# Editing a minibinder against a bacterial heme-binding protein

Target, a bacterial heme-binding protein: MTSVSLPSIDATTAQAAISAAANHAQALGQRMSIAVCDNAGLLKAFMRMDGASQISLGIAQDKAYTSAATGVPTHRWHDFIKDDAPLLHGIVHTPRLVVFGGGFPVVEKGAVIGAIGLSGGHYSQDMECARAALAAIGAASTD

Starting binder, 64 residues: DEIIEAYREAKAAGNDQATLRSVYRLVVLEGSEEAYRIAEESAPVFRGRDPLFSQIYESKVERR

Computed backbone of the complex, before any changes:
Amino acid sequence: MTSVSLPSIDATTAQAAISAAANHAQALGQRMSIAVCDNAGLLKAFMRMDGASQISLGIAQDKAYTSAATGVPTHRWHDFIKDDAPLLHGIVHTPRLVVFGGGFPVVEKGAVIGAIGLSGGHYSQDMECARAALAAIGAASTD
Amino acid sequence: DEIIEAYREAKAAGNDQATLRSVYRLVVLEGSEEAYRIAEESAPVFRGRDPLFSQIYESKVERR
Repeated sequence: MTSVSLPSIDATTAQAAISAAANHAQALGQRMSIAVCDNAGLLKAFMRMDGASQISLGIAQDKAYTSAATGVPTHRWHDFIKDDAPLLHGIVHTPRLVVFGGGFPVVEKGAVIGAIGLSGGHYSQDMECARAALAAIGAASTD
Repeated sequence: DEIIEAYREAKAAGNDQATLRSVYRLVVLEGSEEAYRIAEESAPVFRGRDPLFSQIYESKVERR
């Protein structure tokens, strides 16, 4: 065997997730960057809402990347590491890893098919928008 | 357990990245004794090769 088949989020679903997240951000009065990446952590779709900060661009992408690469929502990392000094001090050396909220894997039948990341509000608002996006595409959200 | 099933499927398919993600998810999200046993099964493949796995394994699994 020389290859494997891997499920990955399609472009139509990625765009639907972005639209739902943007609509929720607008309802909150926030302007966000919204990133969807595929199962390999490669950027699939992106939107910077008008007025979203320059800093939010990279953070949204890193939240999506972290979620795809690890399969873990970004906010769950802090809970996992906060009482473990070797991890707390060491994990900051992992490139692009974000440990605060706003990134979620997109899970279908237990498999990570991609991820979404949002940045631009308080991370609790980023998480709300991500959850709205997951709900809109019929994906389960963790927590 | 849906994550355990995903682990088994990824491992059987030889998909190291998906296997590793399932291990992260089991340890971080569930932290059960079975999750730690699966991490122990995975260590020969990932310890020393994936820096994040190595940190998690040494701090959470070996020290439990």

The target site includes a helical surface carrying R76, W77, F80, L87 and I91, the adjoining stretch from A68 to V72, and loop residues such as N39, D84 and G110. The binder meets it mainly through helices 2 and 4.

All structures are computed, and every reported effect comes from a model's assessment of the interface rather than from measurement. Each variant is built on and compared with the incumbent, the best design so far. Edits always refer to binder positions.

## N15I/K60F/R63M

Binder N15 rests on target L6, and R63 grazes target P86. Binder K60 lies against target F80 and L87, hydrogen bonds to the F80 backbone and forms a salt bridge with D84. Predicted affinity is far lower, and the starting design stays. The variant has no reliable pose to inspect, but phenylalanine cannot make lysine's polar side-chain contacts, which may contribute.

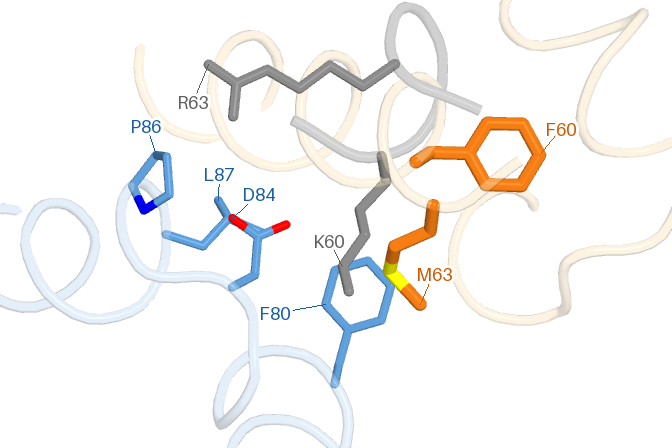
K60F and R63M overlaid on the starting pose near target F80, D84, P86 and L87, with old side chains gray, new ones orange and target residues blue. Dashes in these pictures mark polar contacts in a single prediction; the text goes by what most predictions agree on, which may be fewer bonds.

## Q17M/Y24F/Q55L

On helix 2, Q17 has no steady contact and Y24 leans on target T70. On helix 4, Q55 touches target G90 and hydrogen bonds to its backbone. Computed binding goes up, making this variant the incumbent. Binder L55 now packs against target L87 and I91, F24 keeps T70, and M17 brushes L6 and N39. Leucine plausibly suits that nonpolar patch better than glutamine, although no edit is tested alone.

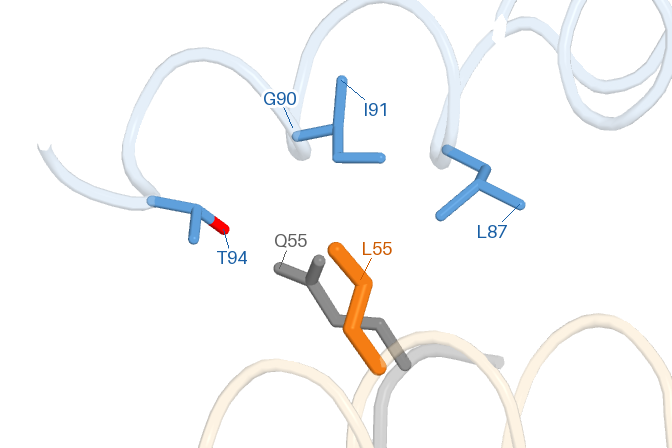
Q55L beside target L87, G90, I91 and T94.

## R21V/F24N/L29A

Binder R21 hydrogen bonds to the backbone of target N39 and A68 and lies along A69, T70 and V112. Binder F24 covers target T70, while L29 meets target R76 through packing and a backbone hydrogen bond. The modelled interaction gets much weaker, and the edits are dropped. No dependable pose emerges. All three side chains shrink and valine has no polar tip, so helix 2 may lose both surface and anchoring.

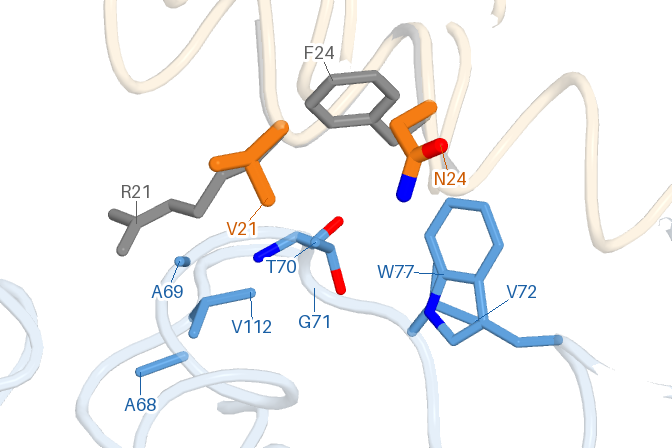
R21V and F24N overlaid on the incumbent's pose near target A68 to V72, W77 and V112.

## A13V/R25F/L29I

Binder A13 skims target V4, R25 hydrogen bonds to the backbone of target G71, and L29 sits on target R76. This set is predicted to impair binding and is not kept. Binder F25 only grazes target T70, G71 and V72. Binder I29 still touches R76 but lacks the backbone bond, and V28 loses R76 too. The missing hydrogen bonds are a likely cost.

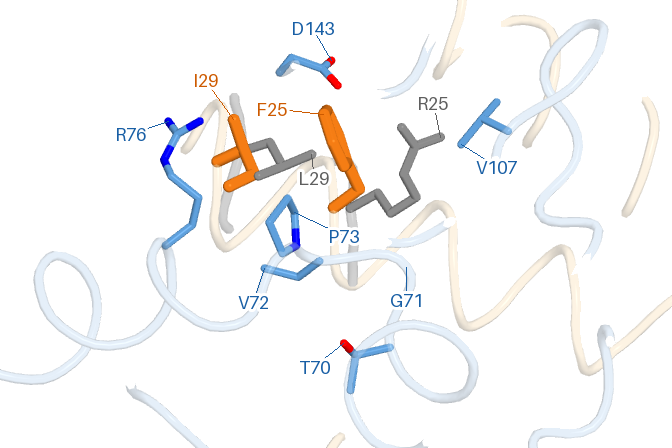
R25F and L29I with target T70 to P73, R76 and V107.

## A13L/R21K/S59R

Binder A13 is marginally in touch with target V4, R21 bonds to the target backbone at N39 and A68, and S59 contacts target L87. Predicted affinity is essentially unchanged, so the incumbent stands. Binder K21 keeps both hydrogen bonds but loses target V112. Binder R59 lies along target D84, P86 and L87 and forms a salt bridge with D84, while L13 still only skims V4. Gains and losses may cancel.

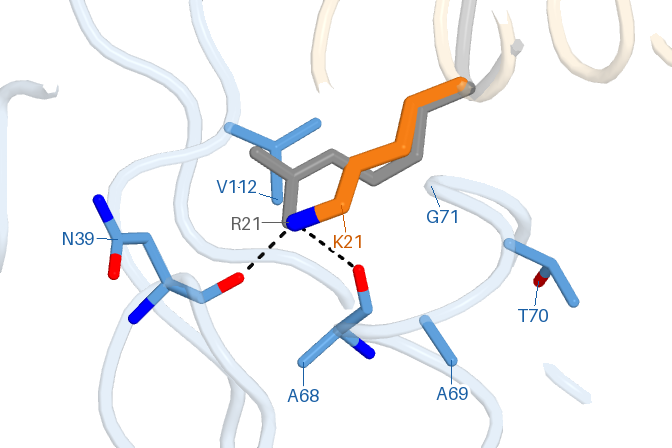
R21K near target N39, A68 to G71 and V112.

## F24S/L52M/L55M

Binder F24 rests on target T70, L52 on target W77 and I91, and L55 on target L87 and I91. Computed binding drops sharply, and the variant is set aside. Binder S24 hydrogen bonds to the T70 backbone, M52 shifts to T70, and M55 contacts W77 and L87. Neither methionine reaches I91, and binder S59 and K60 lose L87. New hydrogen bonds, including ones from binder R25 and S59, apparently cannot replace the nonpolar packing.

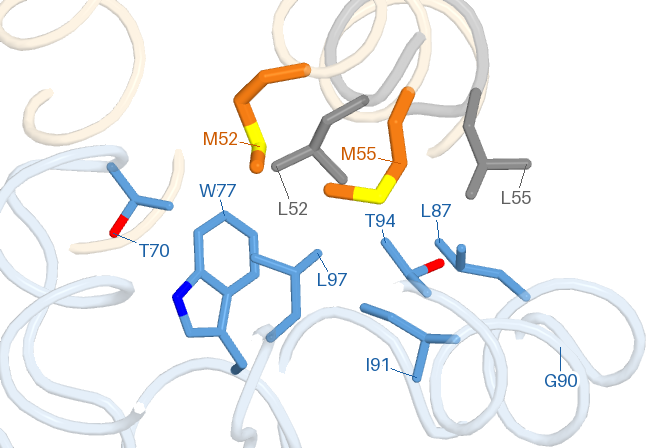
L52M and L55M among target T70, W77, L87, I91 and neighbors.

## R21K/F24Y/I56V

Binder R21 holds the target backbone at N39 and A68, F24 touches target T70, and I56 sits against target W77 and F80. Together these edits are expected to hurt, and the incumbent remains. Binder K21 and V56 keep their predecessors' partners, and Y24 adds W77. The contacts do not explain the decline.

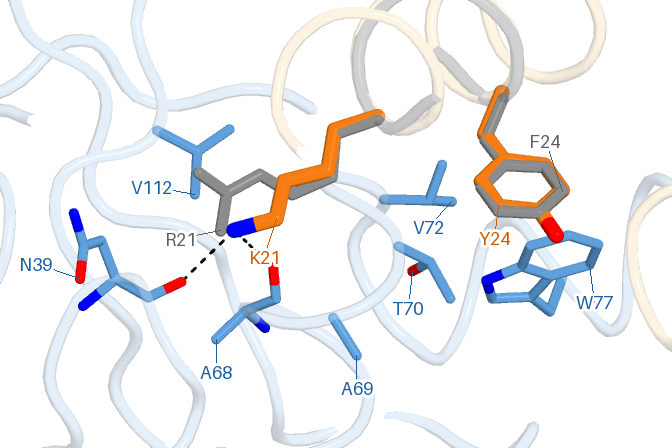
R21K and F24Y near target N39, A68, T70 and W77.

## A6L/N15Q/K60H

Binder A6 contacts target G110, and N15 lightly touches target V4 and L6. Binder K60 bonds to the backbone of target F80 and lies on F80 and L87. Predicted affinity is lower, so nothing carries forward. Binder L6 keeps G110, and Q15 settles on V4. Binder H60 keeps F80 and hydrogen bonds to D84, but loses L87 and the backbone bond, perhaps because it lacks lysine's reach.

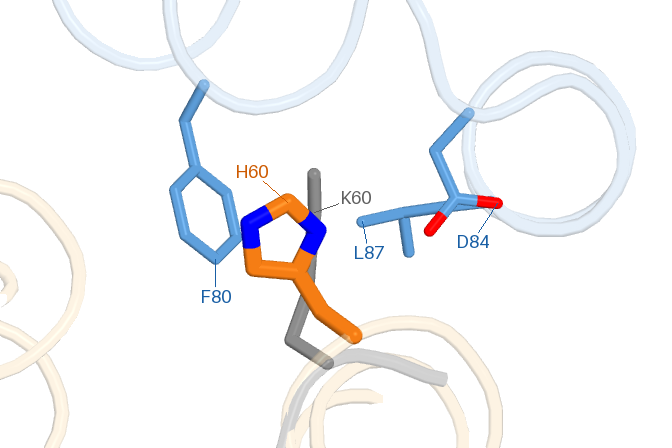
K60H beside target F80, D84 and L87.

## R21K/L29I/L55H

Binder R21 bonds to the target backbone at N39 and A68, L29 meets target R76, and L55 spans target L87 and I91. The combination is predicted to impair binding severely and is discarded. Binder K21 keeps its hydrogen bonds but loses target V112, and I29 keeps R76 while adding T142. Binder H55 retains only L87. A polar ring on this greasy patch is a plausible culprit, though the other edits may contribute.

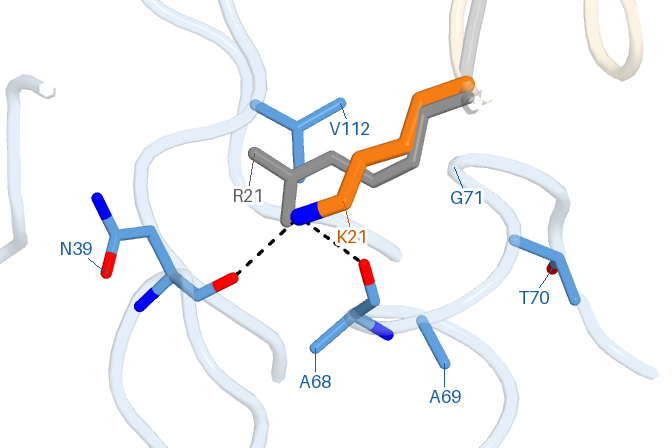
R21K with target N39, A68 to G71 and V112.

## L52M/I56K/K60L

All three positions lie on helix 4, with L52 against target W77 and I91, I56 against W77 and F80, and K60 against F80 and L87. Computed binding falls steeply, leaving the incumbent in place. The model finds no convincing pose. Burying a charge against the target's aromatic rings at position 56 is probably costly, and leucine at 60 cannot donate a side-chain hydrogen bond.

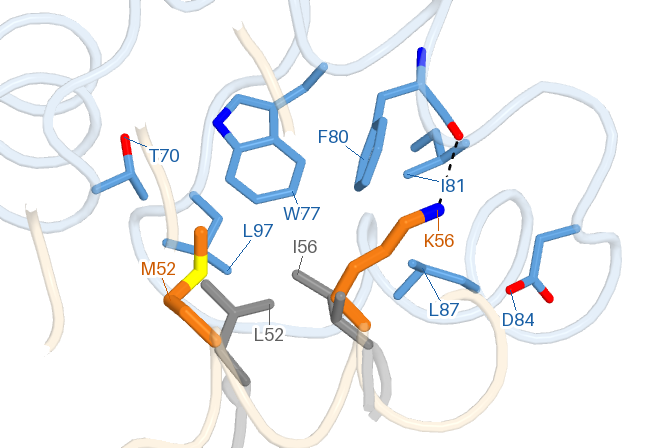
L52M and I56K near target W77, F80, I81 and L87.

## R21Q/I56V/S59R

Binder R21 bonds to the target backbone at N39 and A68, I56 contacts target W77 and F80, and S59 touches target L87. The modelled interaction gets stronger, and this variant becomes the incumbent. Binder Q21 preserves both hydrogen bonds and the contact with target V112, though not A69 or T70. Binder V56 keeps both aromatic partners, and R59 adds P86 and a salt bridge to D84. Elsewhere, binder M17 settles onto target N39 and A40, and F24 gains W77.

Earlier variants containing I56V or S59R showed no predicted gain, but both also carried R21K. Glutamine at 21, or the combination, may therefore make the difference.

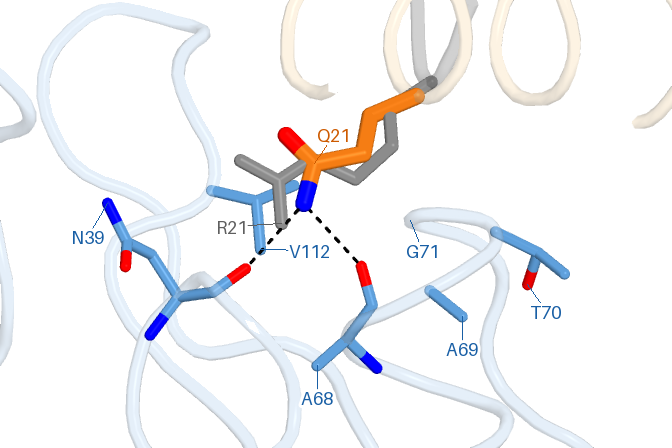
R21Q beside target N39, A68 to G71 and V112.

## I4V/A18G/S54T/E62L

These positions, spread over helices 1, 2 and 4, make no steady contact with the target. Predicted affinity is higher, and all four edits enter the incumbent. The new residues make no steady contact either, so the contacts leave the gain unexplained. A subtle change in the binder's own helix packing is one possibility.

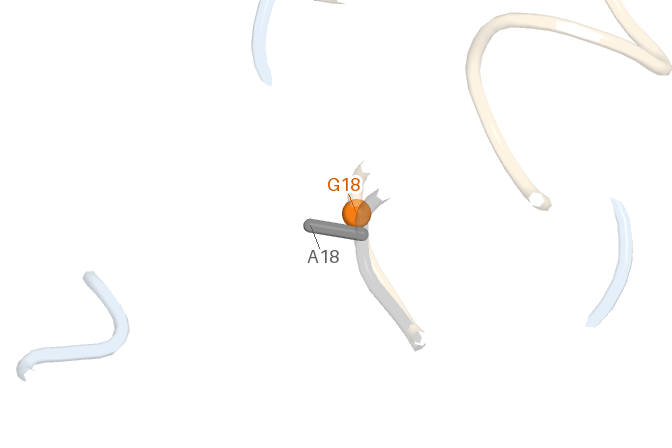
A18G, with no target residue near enough to draw.

## N15K/F24L/R59K/K60Y

Binder N15 touches target L6, F24 covers target T70 and W77, R59 pairs with target D84, and K60 bonds to the backbone of target F80. The set is expected to hurt badly and is not adopted. With no trustworthy pose, the cause is uncertain. Removing the ring at 24 and the lysine at 60 could weaken both contact helices at once.

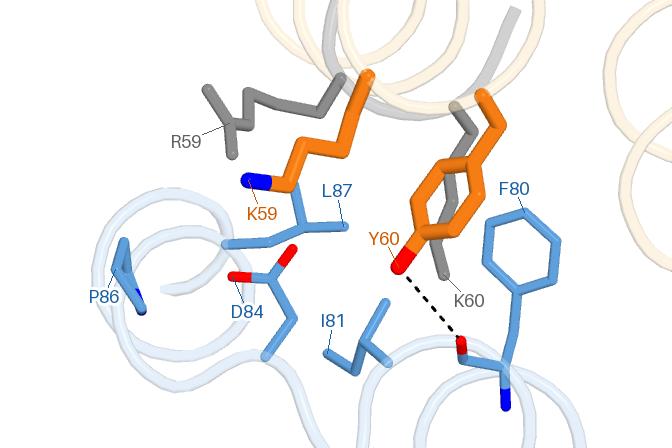
R59K and K60Y near target F80, D84, P86 and L87.

## S32T/S42A/V45T

Binder S32 is in a loop, and S42 and V45 are on helix 3. None steadily touches the target. Computed binding stays about level, and the incumbent is retained. The replacements also lack steady contacts, consistent with modest changes outside the interface.

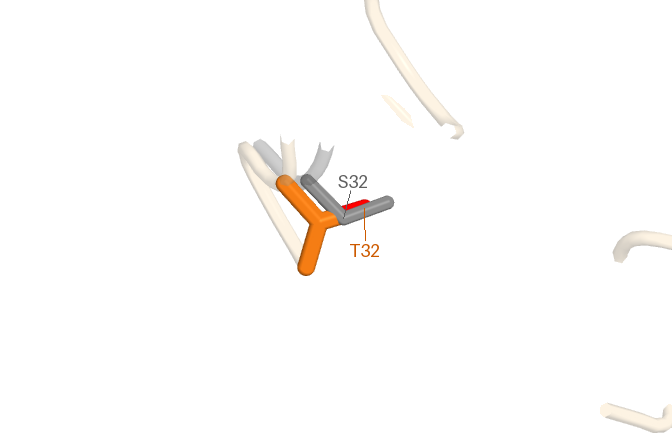
S32T, with no target residue within drawing range.

## L52H/L55M/R59L

In the incumbent, L52 nestles among target W77, I91, T94 and L97, and L55 spans target L87 and I91. Binder R59 lies along target P86 and L87 and pairs with D84. Predicted affinity is much lower, and the edits are rejected. Binder H52 keeps only T94, while M55 and L59 keep only L87. Losing the packing around I91 together with the salt bridge probably loosens helix 4.

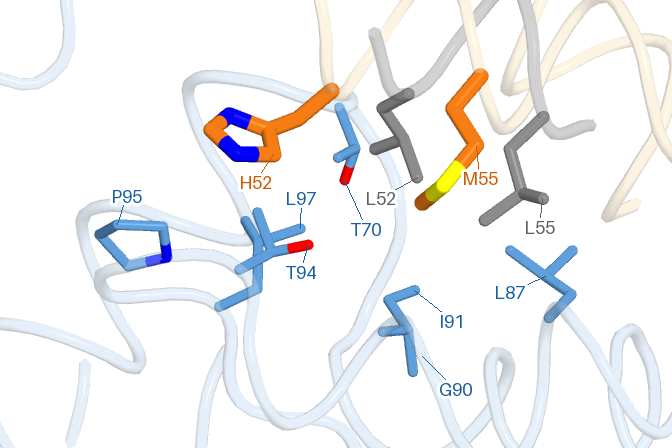
L52H and L55M near target L87, I91, T94 and L97.

## Q21W/F24Y/L29E

Binder Q21 bonds to the target backbone at N39 and A68, F24 rests on target T70 and W77, and L29 contacts target R76 and T142. The modelled interaction becomes far weaker, so the incumbent holds. No credible pose is available. Tryptophan may be too bulky for glutamine's place, and any attraction between glutamate and R76 does not rescue the set.

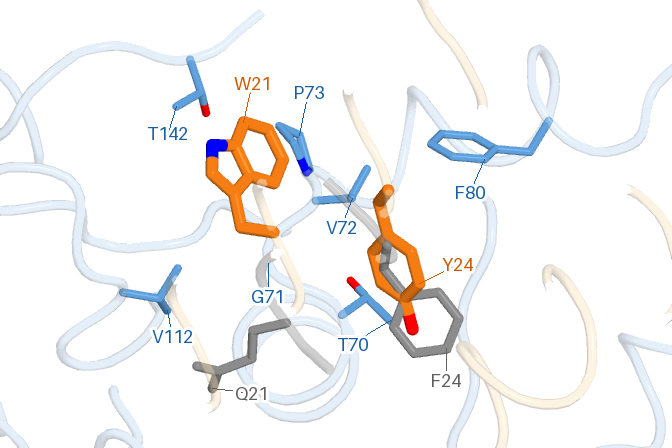
Q21W and F24Y near target T70 to P73, F80 and V112.

## The resulting design

The best design carries Q17M/Y24F/Q55L, R21Q/I56V/S59R and I4V/A18G/S54T/E62L. Its predicted binding is far stronger than the start's, and its interface is modelled with confidence.

Final binder: DEIVEAYREAKAAGNDMGTLQSVFRLVVLEGSEEAYRIAEESAPVFRGRDPLFTLVYERKVLRR

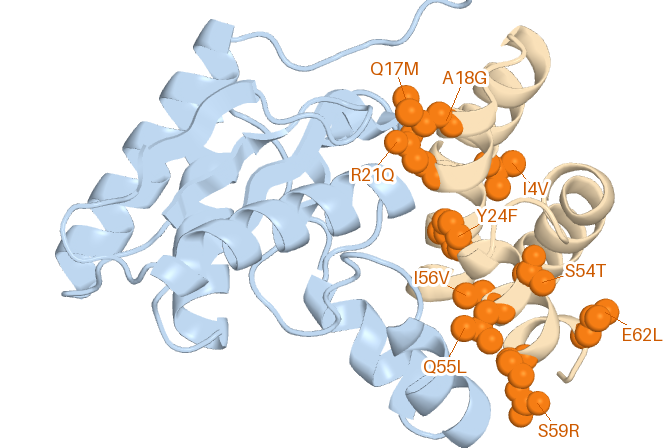
The whole final complex, with the target pale blue, the binder pale orange and side chains that differ from the start as orange spheres.

## What this target wants from a binder

The predictions favor a nonpolar core over target W77, F80, L87 and I91. Helix 4 supplies leucines at 52 and 55 and a branched hydrophobic residue at 56. Helix 2 adds F24 on target T70 and W77, V27 and V28 on F80, and L29 on R76, with M17 farther along at N39 and A40.

Around that core, they favor polar side chains that reach the target's backbone: glutamine at 21 for N39 and A68, arginine at 25 for G71 and G110, and lysine at 60 for F80. Arginine at 59 offers both packing and a charge partner for target D84.

The predictions disfavor sets that put nonpolar or aromatic residues at 21, 25 or 60, shrink F24 or restore its hydroxyl, replace L29, put methionine or histidine at 52 or 55, or add charge at 56. Because the edits came in groups, these preferences are inferences rather than isolated effects.